The flagellar protein FliS from Alphaproteobacteria posed a problem of mixed chemistry: a binder had to cover aromatic and aliphatic side chains spread over several helices while accommodating the charged groups around them, including those of an acidic loop. Every binding effect described here is a prediction drawn from modeled structures, none of which was measured.

Target sequence: MNYGKITQAYQNAENQALQETEDPHLIVLTMFNALLKSMGIFAENVDISNGGQLELKSKHFARALTIIYALQTSLDFEKGGDIAENLFQLYEFARQKLLEDLKSGKPDGTVHAVHCLADIRDAWDEMGKQNAGHG

Starting binder sequence: MSRRERLEAELAEEPARSIVRDIREGGIDAEAAFYNPDQTPEQEQRDQDRIEAIRARRRAAREADEA

Backbone model:
């Protein structure tokens, strides 16, 4: 079940409180927030020669990849069509930039991916507030 | 603009703008794309096959551009 994959990735990302909710909007928003947080911490710590902390770098790299995997495998290509394909492409870009930046020790690709993902998170959050505010 | 920079815009910035537009205009229909809580094993396999096909298509396009 796709829900089980999201719950498993969420537990691996250390936030078990979310697994008790059934609201798809909140699940996705929380996953995006967790992803962006871990990508940001990774980016801040990837350059060990410039003060990065190895433990934070390694932990948040692994968390970011786990969340991306859950997001990619939770997509609904049949109902989502082009939207799902565009989401997959962006998640794949983020995954590849994390790998490239890990090798290079520089955060540039990860920061680029964070900007793109944050725009989506903001639109997603905005949509939820509009729906809740009106009913 | 380098070929790499143009490819990154196509792989990230353009999809992101399209997704944001779709969320704002489509709302609940866009939500369905993000998360399928009731995926069956058969649907999961079809999605994995689609993912592999997308990755193969992008790899082939990159290799053709480099030749």
């Amino acid at each position: 079940m796709n829900y089980g994959k999201i719950t498993q990735a969420y537990q691996n990302a250390e936030n078990q409180a979310l697994q008790e909710t059934e609201d798809p909007h909140l699940i996705v928003l929380t996953m995006f927030n967790a992803l962006l947080k871990s990508m940001g911490i990774f980016a801040e710590n990837v350059d060990i020669s410039n003060g990065g902390q190895l433990e934070l770098k390694s932990k948040h790299f692994a968390r970011a990849l786990t969340i991306i995997y859950a997001l990619q495998t939770s997509l609904d290509f049949e109902k989502g069509g082009d939207i799902a394909e565009n989401l997959f492409q962006l998640y794949e870009f983020a995954r590849q930039k994390l790998l490239e930046d890990l090798k290079s020790g520089k955060p540039d690709g990860t920061v680029h991916a964070v900007h793109c993902l944050a725009d989506i998170r903001d639109a997603w959050d905005e949509m939820g507030k509009q729906n809740a505010g009106h009913g | 603009m380098s070929r790499r920079e143009r490819l990154e815009a196509e792989l990230a910035e353009e999809p992101a703008r399209s997704i944001v537009r779709d969320i704002r205009e489509g709302g609940i229909d866009a939500e369905a794309a993000f998360y399928n809580p009731d995926q069956t094993p058969e649907q999961e396999q079809r999605d994995q096959d689609r993912i592999e096909a997308i990755r193969a298509r992008r790899r082939a396009a990159r290799e053709a551009d480099e030749a």

The starting design was a 67-residue minibinder with three helices. Its first helix lay along target Asn86, Cys116 and Ile120, its second helix and the following loop met target Val28, Trp124 and Asp76, and its third crossed target Phe77 and Phe88. Each trial was made on the best design so far, the current lead, and compared with it.

## Trial 1: Ala16 and Ile51

The binder received Ala16→Gly in the first helix and Ile51→Phe in the third. Ala16 had rested on target Cys116, and Ile51 on target Phe77 and Phe88. The pair was inferior by the score and was dropped. Gly16 only grazed the target, Phe51 added target Thr73, and binder Glu8 lost its salt bridge to target Lys97. Glycine's poor helix propensity or the ring's bulk could have been responsible.

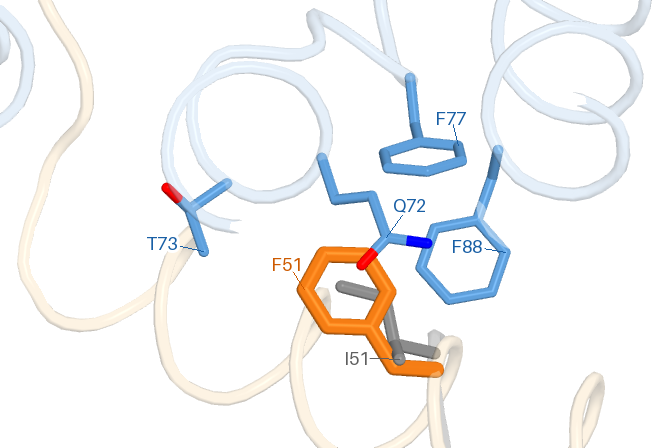
Ile51→Phe beside target Gln72, Thr73, Phe77 and Phe88, with the old side chain gray, the new one orange and target residues blue. Dashes in these pictures mark polar contacts in a single prediction; some don't hold up in repeat predictions, and the text doesn't count them.

## Trial 2: Ala32

Ala32→Glu altered a second-helix residue that just brushed target Asp76 and Lys79. The score was essentially unchanged, so the starting design stayed. Glu32 lay against target Lys79 without forming a salt bridge, suggesting that complementary charges gain little from proximity alone.

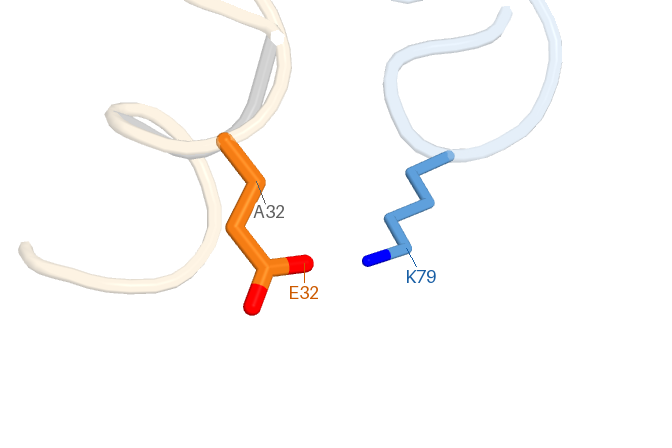
Ala32→Glu beside target Lys79.

## Trial 3: Gln43

In the third helix, Gln43→Glu put a charge on a residue in faint contact with target Asp76 and Glu78. It was expected neither to help nor to hurt, and was not kept. The new carboxylate sat near target Glu78, where solvent may have softened the repulsion.

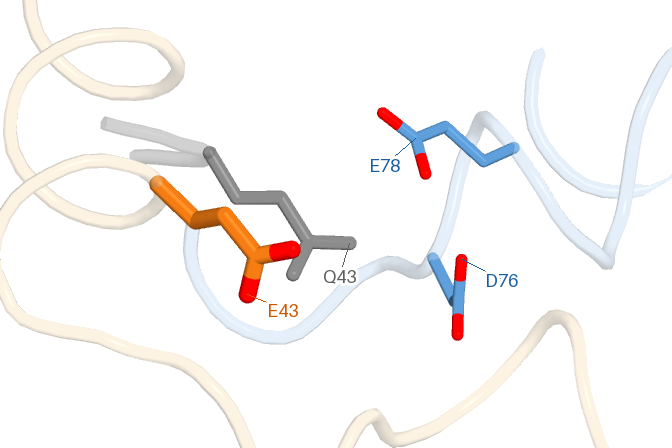
Gln43→Glu with target Asp76 and Glu78.

## Trial 4: Pro15

Pro15→Ile replaced a first-helix proline that leaned on target Asn86. This mutation was expected to help binding, and the design became the current lead. Ile15 touched the same asparagine, while binder Ser18 lost its hydrogen bond to it, so the contacts did not explain the gain. Restoring the backbone amide hydrogen that proline lacks may have favored the helix.

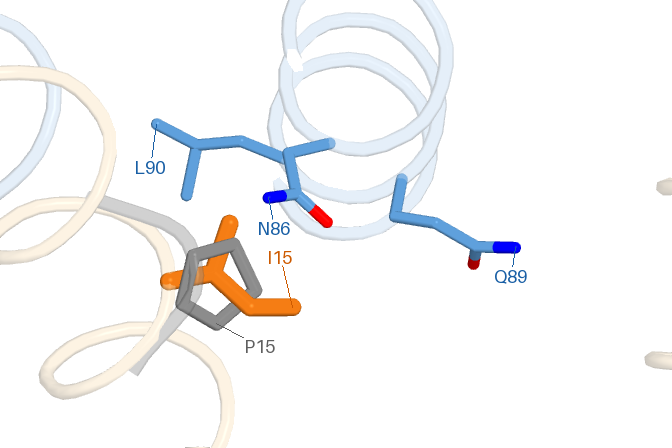
Pro15→Ile with target Asn86, Gln89 and Leu90.

## Trial 5: Glu13 and Arg62

Glu13→Asp was combined with Arg62→Leu. In the current lead, Glu13 skimmed target Cys116, while Arg62, late in the third helix, paired with target Glu100 close to target Lys97. The score hardly moved, and both mutations were set aside. Asp13 hydrogen-bonded to target His112, and Leu62 made no lasting contact. These changes may have offset each other, or neither may have mattered much.

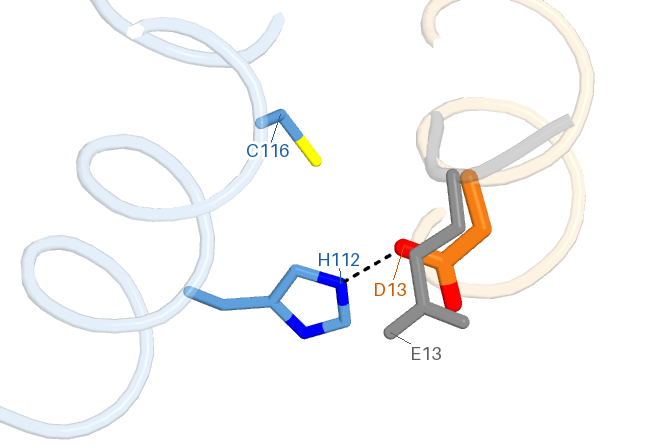
Glu13→Asp near target His112 and Cys116.

## Trial 6: Phe34 and Glu44

Phe34→Tyr came with Glu44→Thr. Phe34, in the second helix, occupied a pocket lined by target Val28, Phe32, Leu87, Ile120 and Trp124; third-helix Glu44 formed a salt bridge with target Lys5. Together the mutations were expected to hurt, and neither was retained. Tyr34 stayed in the pocket but lost target Ile120, and Thr44 gave up the salt bridge. Burying a hydroxyl among hydrocarbons was a plausible cost, though inseparable from the lost charge pair.

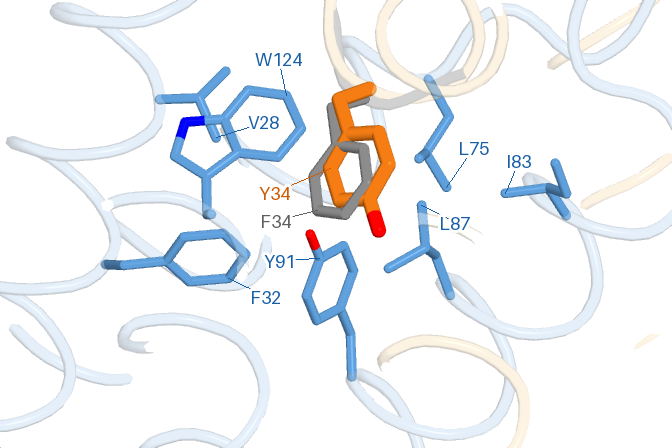
Phe34→Tyr among target residues including Val28, Phe32, Leu87 and Trp124.

## Trial 7: Arg50

Arg50→Met removed a third-helix charge that had formed a salt bridge with target Glu85 while the side chain lay on target Phe77. The variant drew level with the current lead and did not replace it. Met50 kept only the ring contact, which suggested that the salt bridge was dispensable.

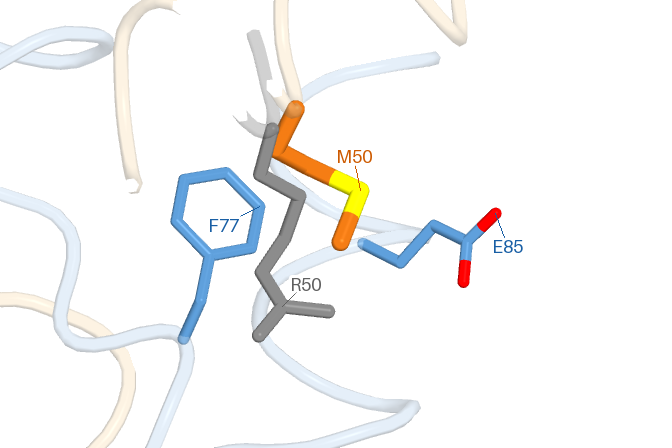
Arg50→Met with target Phe77 and Glu85.

## Trial 8: Ile23

Ile23→Leu moved the branch point of a first-helix side chain nestled against target Ala123, Trp124 and Met127. No real change in binding was predicted, and isoleucine stayed. Leu23 met the same partners, so this hydrophobic patch apparently accepted either shape.

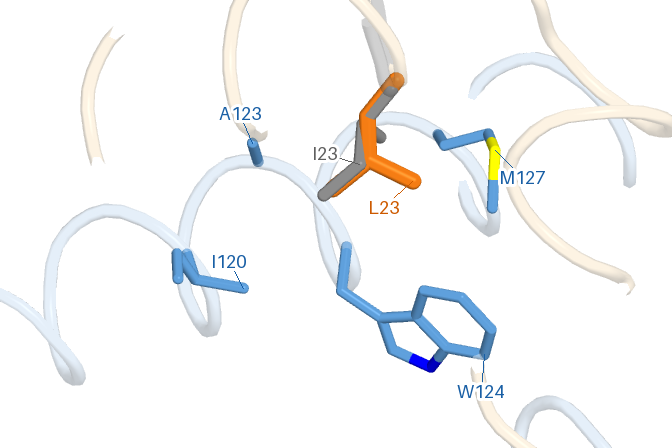
Ile23→Leu against target Ile120, Ala123, Trp124 and Met127.

## Trial 9: Gln39

In the loop before the third helix, Gln39→Leu changed a residue that made only glancing contact with target Asn2, Thr73 and Leu75. The score was much the same, and the mutation was left behind. Leu39 settled against target Asp76, a charged partner that probably offered little to a hydrocarbon.

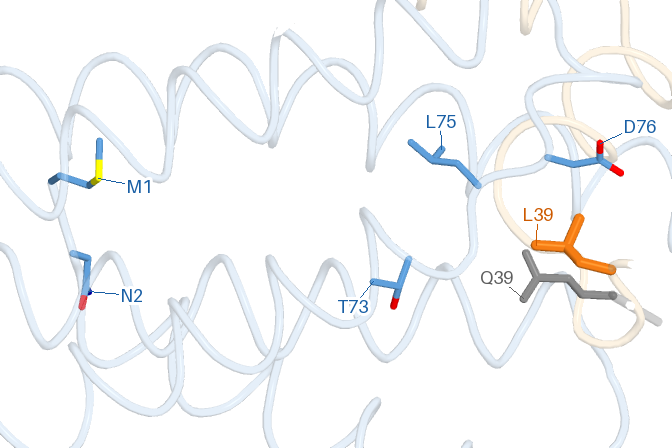
Gln39→Leu near target Asn2, Thr73, Leu75 and Asp76.

## Trial 10: Phe34 and Asn36

Phe34→His was paired with Asn36→Arg. Phe34 filled the hydrophobic pocket, while the loop residue Asn36 touched target Asp76 and made a backbone-to-backbone hydrogen bond with target Ser74. By the score, this design was far inferior, and it was discarded. His34 hydrogen-bonded to target Tyr91 but lost target Phe32, Leu87, Ile120 and Trp124. Arg36 bonded to the backbone of target Leu75, and the Ser74 bond disappeared. The new polar contacts probably could not repay the lost burial and backbone pairing, though neither mutation was tested alone.

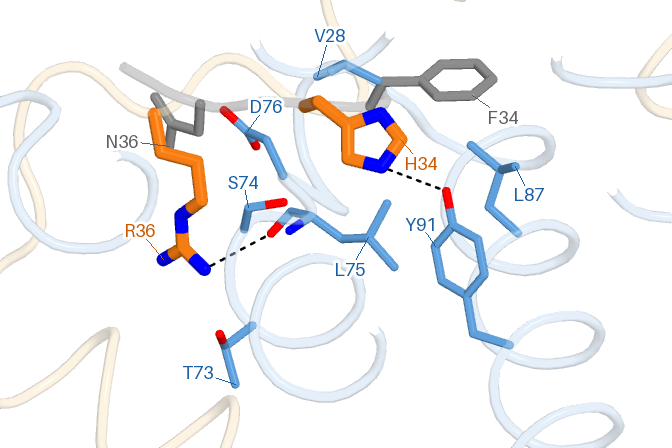
Phe34→His and Asn36→Arg with target Val28, Ser74, Leu75, Asp76 and Tyr91.

## Trial 11: Gln48

Gln48→Asp shortened a third-helix residue that scarcely reached target Thr73. The expected effect was neutral, so the current lead stood. Asp48 had no persistent partner, as would fit a position largely outside the interface.

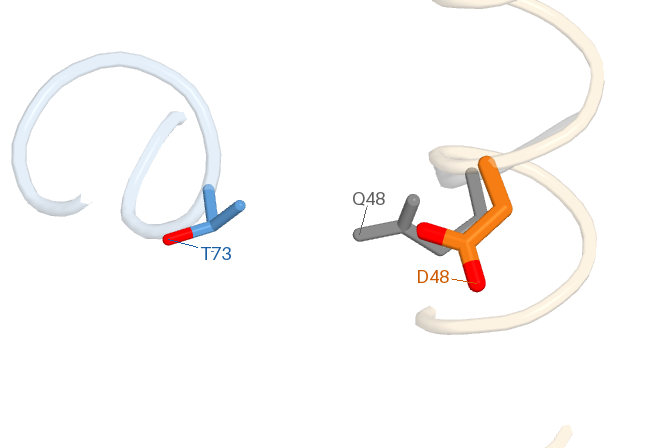
Gln48→Asp near target Thr73.

## Trial 12: Phe34 and Pro37

Phe34→Leu put an aliphatic side chain in place of the ring in the pocket, and Pro37→Asp changed a loop residue with no stable target contact. The combination was expected to hurt and was rejected. Leu34 kept most of the pocket contacts and made a backbone hydrogen bond to target Ser74, but, like tyrosine and histidine, it missed target Ile120. Leucine may have underfilled the space, although losing the proline could also have loosened the loop.

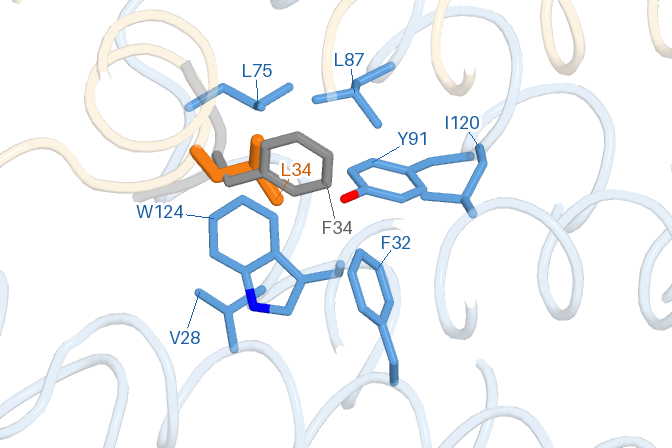
Phe34→Leu with target Val28, Phe32, Leu87, Ile120 and Trp124.

## Trial 13: Tyr35 and Gln39

The binder loop took both Tyr35→Phe and Gln39→Pro. Tyr35 had lain among target Ile6, Pro24, Ile27, Val28 and Ser74, and Gln39 had been only loosely engaged. The result was superior by the score, and both mutations entered the current lead. Phe35 traded target Val28 for Asn2 and Tyr3, Pro39 also met target Asn2, and binder Gln43 gained a hydrogen bond to target Asp76. Shedding a hydroxyl may have suited this largely nonpolar patch, and proline may have stiffened the loop, but the credit could not be divided.

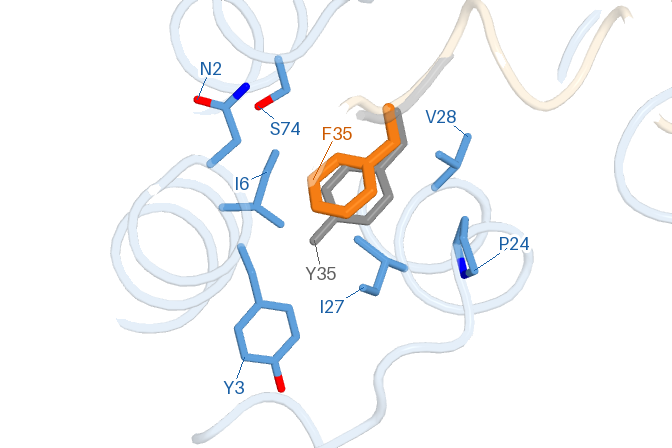
Tyr35→Phe with target Asn2, Tyr3, Ile6, Pro24, Ile27, Val28 and Ser74.

## Trial 14: Arg50

Arg50→Val returned to the arginine that lay on target Phe77 and paired with target Glu85. Valine was expected to help, and it was carried forward. It touched both target residues without a salt bridge. Since methionine had also removed the charge and brought no benefit on an earlier lead, the gain more likely came from a compact, branched side chain fitting here with little flexibility to lose.

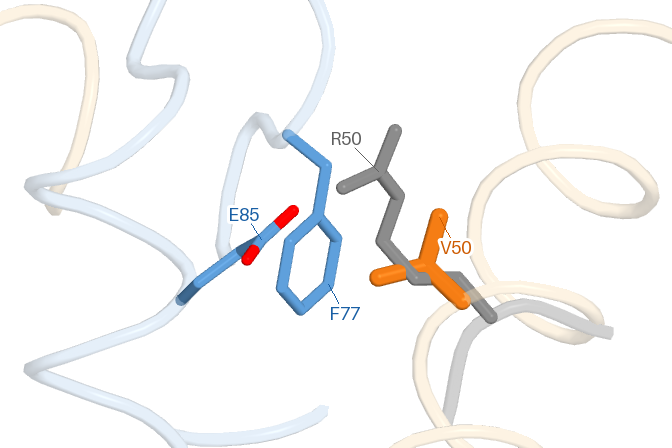
Arg50→Val against target Phe77 and Glu85.

## Trial 15: Ala30

Ala30→Trp enlarged a second-helix residue that only just met target Ile83. It was expected to hurt binding badly, and alanine remained. Trp30 reached target Ile83, Trp124 and Met127, but binder Ala33 lost target Gly80 and Ala84, and binder Phe35 lost target Asn2. The indole probably acted as a wedge, buying its own contacts by displacing its neighbors.

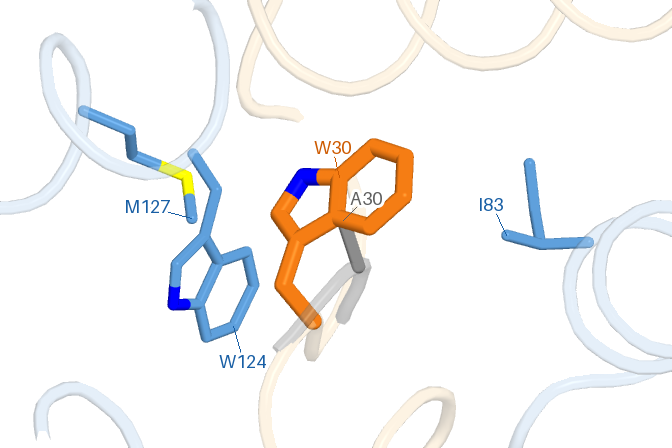
Ala30→Trp with target Ile83, Trp124 and Met127.

## Trial 16: Ile54

Ile54→Phe introduced a ring where the third helix pressed against target Glu85, Phe88 and Gln89. The variant proved much inferior by the score and went no further. Of those partners, Phe54 retained only Phe88. Binder Ile51 also lost target Phe77, and binder Gln43 its hydrogen bond to target Asp76, suggesting that the rigid ring disturbed the seating of the whole helix.

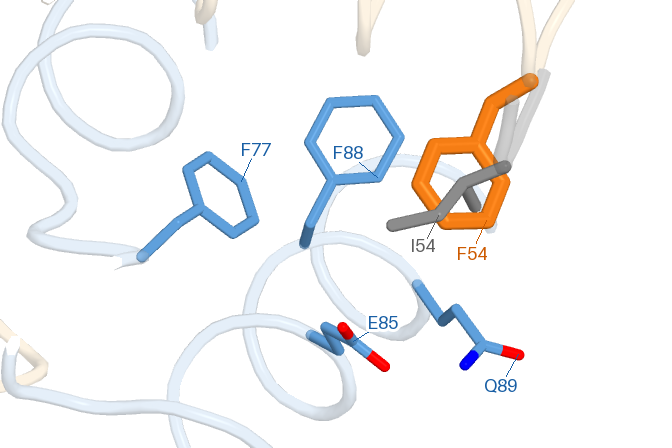
Ile54→Phe with target Phe77, Glu85, Phe88 and Gln89.

## Trial 17: Ile51

Ile51→Trp, made alone, replaced the isoleucine lying on target Phe77 and Phe88. The mutation was expected to hurt and was not adopted. Trp51 added target Tyr69, Gln72 and Thr73, yet binder Phe35 lost target Asn2 and Ile6, and binder Asn36 lost a backbone hydrogen bond to target Asn2. The extra bulk may have upset the loop's hold on the target's N-terminus. A poor fit for aromatics here would also agree with the paired phenylalanine mutation in trial 1.

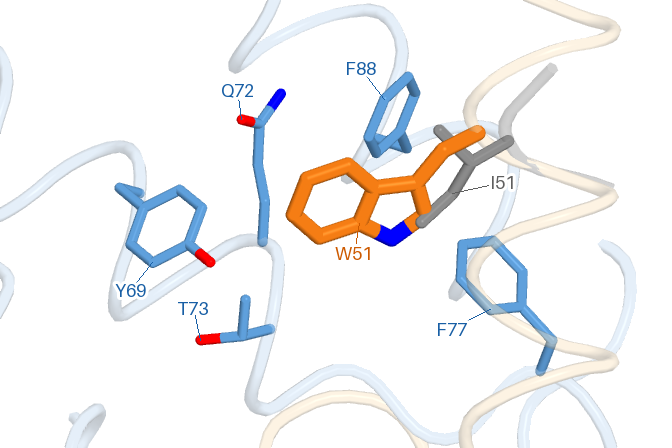
Ile51→Trp with target Tyr69, Gln72, Thr73, Phe77 and Phe88.

## Trial 18: Ile19

Ile19→Val trimmed a first-helix side chain in contact with target Asn86, Leu87, Leu90 and Ile120. The two designs were about equal by the score, and isoleucine was kept. Val19 lost target Leu90, but binder Ile15 and Ala16 picked it up, perhaps compensating for the missing carbon.

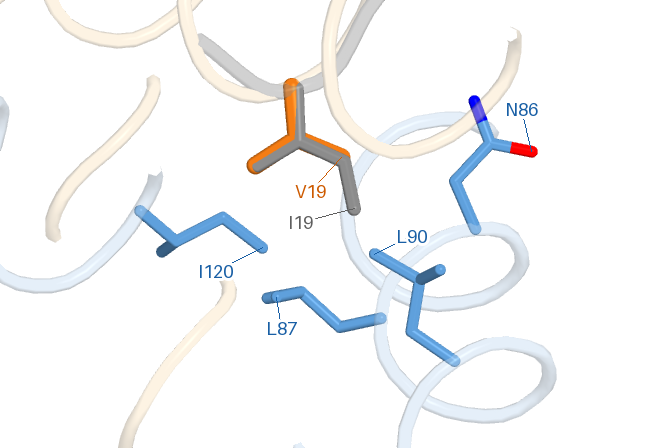
Ile19→Val with target Asn86, Leu87, Leu90 and Ile120.

## What the target wanted

The best design was the lead from trial 14, carrying Pro15→Ile, Tyr35→Phe, Gln39→Pro and Arg50→Val. It was far superior to the start by the score, and its interface was predicted with confidence.

Final binder sequence: MSRRERLEAELAEEIARSIVRDIREGGIDAEAAFFNPDPTPEQEQRDQDVIEAIRARRRAAREADEA

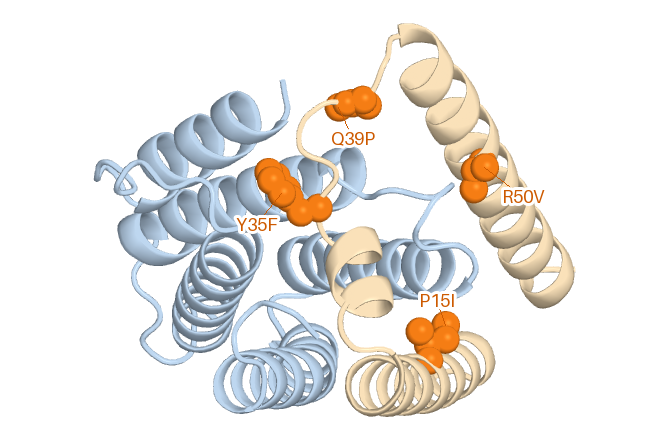
The final complex, with the target pale blue, the binder pale orange and the side chains that differ from the start as orange spheres.

The predictions favored a hydrophobic interface of closely matched shapes. Binder Phe34 belonged in the pocket around target Phe32, Leu87, Ile120 and Trp124; every replacement fared worse, though always alongside another mutation. Binder Phe35 with Pro39 suited the target's N-terminal region, while binder Ala33 and Asn36 paired through their backbones with target Asp76 and Ser74.

In the binder's first helix, the models preferred isoleucine to proline at position 15 and allowed some aliphatic variation at 19 and 23. In its third helix, they favored the compact, branched Val50, Ile51 and Ile54 over target Phe77 and Phe88. Charge changes at binder positions 32, 43 and 48 made little predicted difference. What the predictions argued against most directly was aromatic bulk at binder positions 30, 51 and 54, where larger rings came at the expense of contacts elsewhere.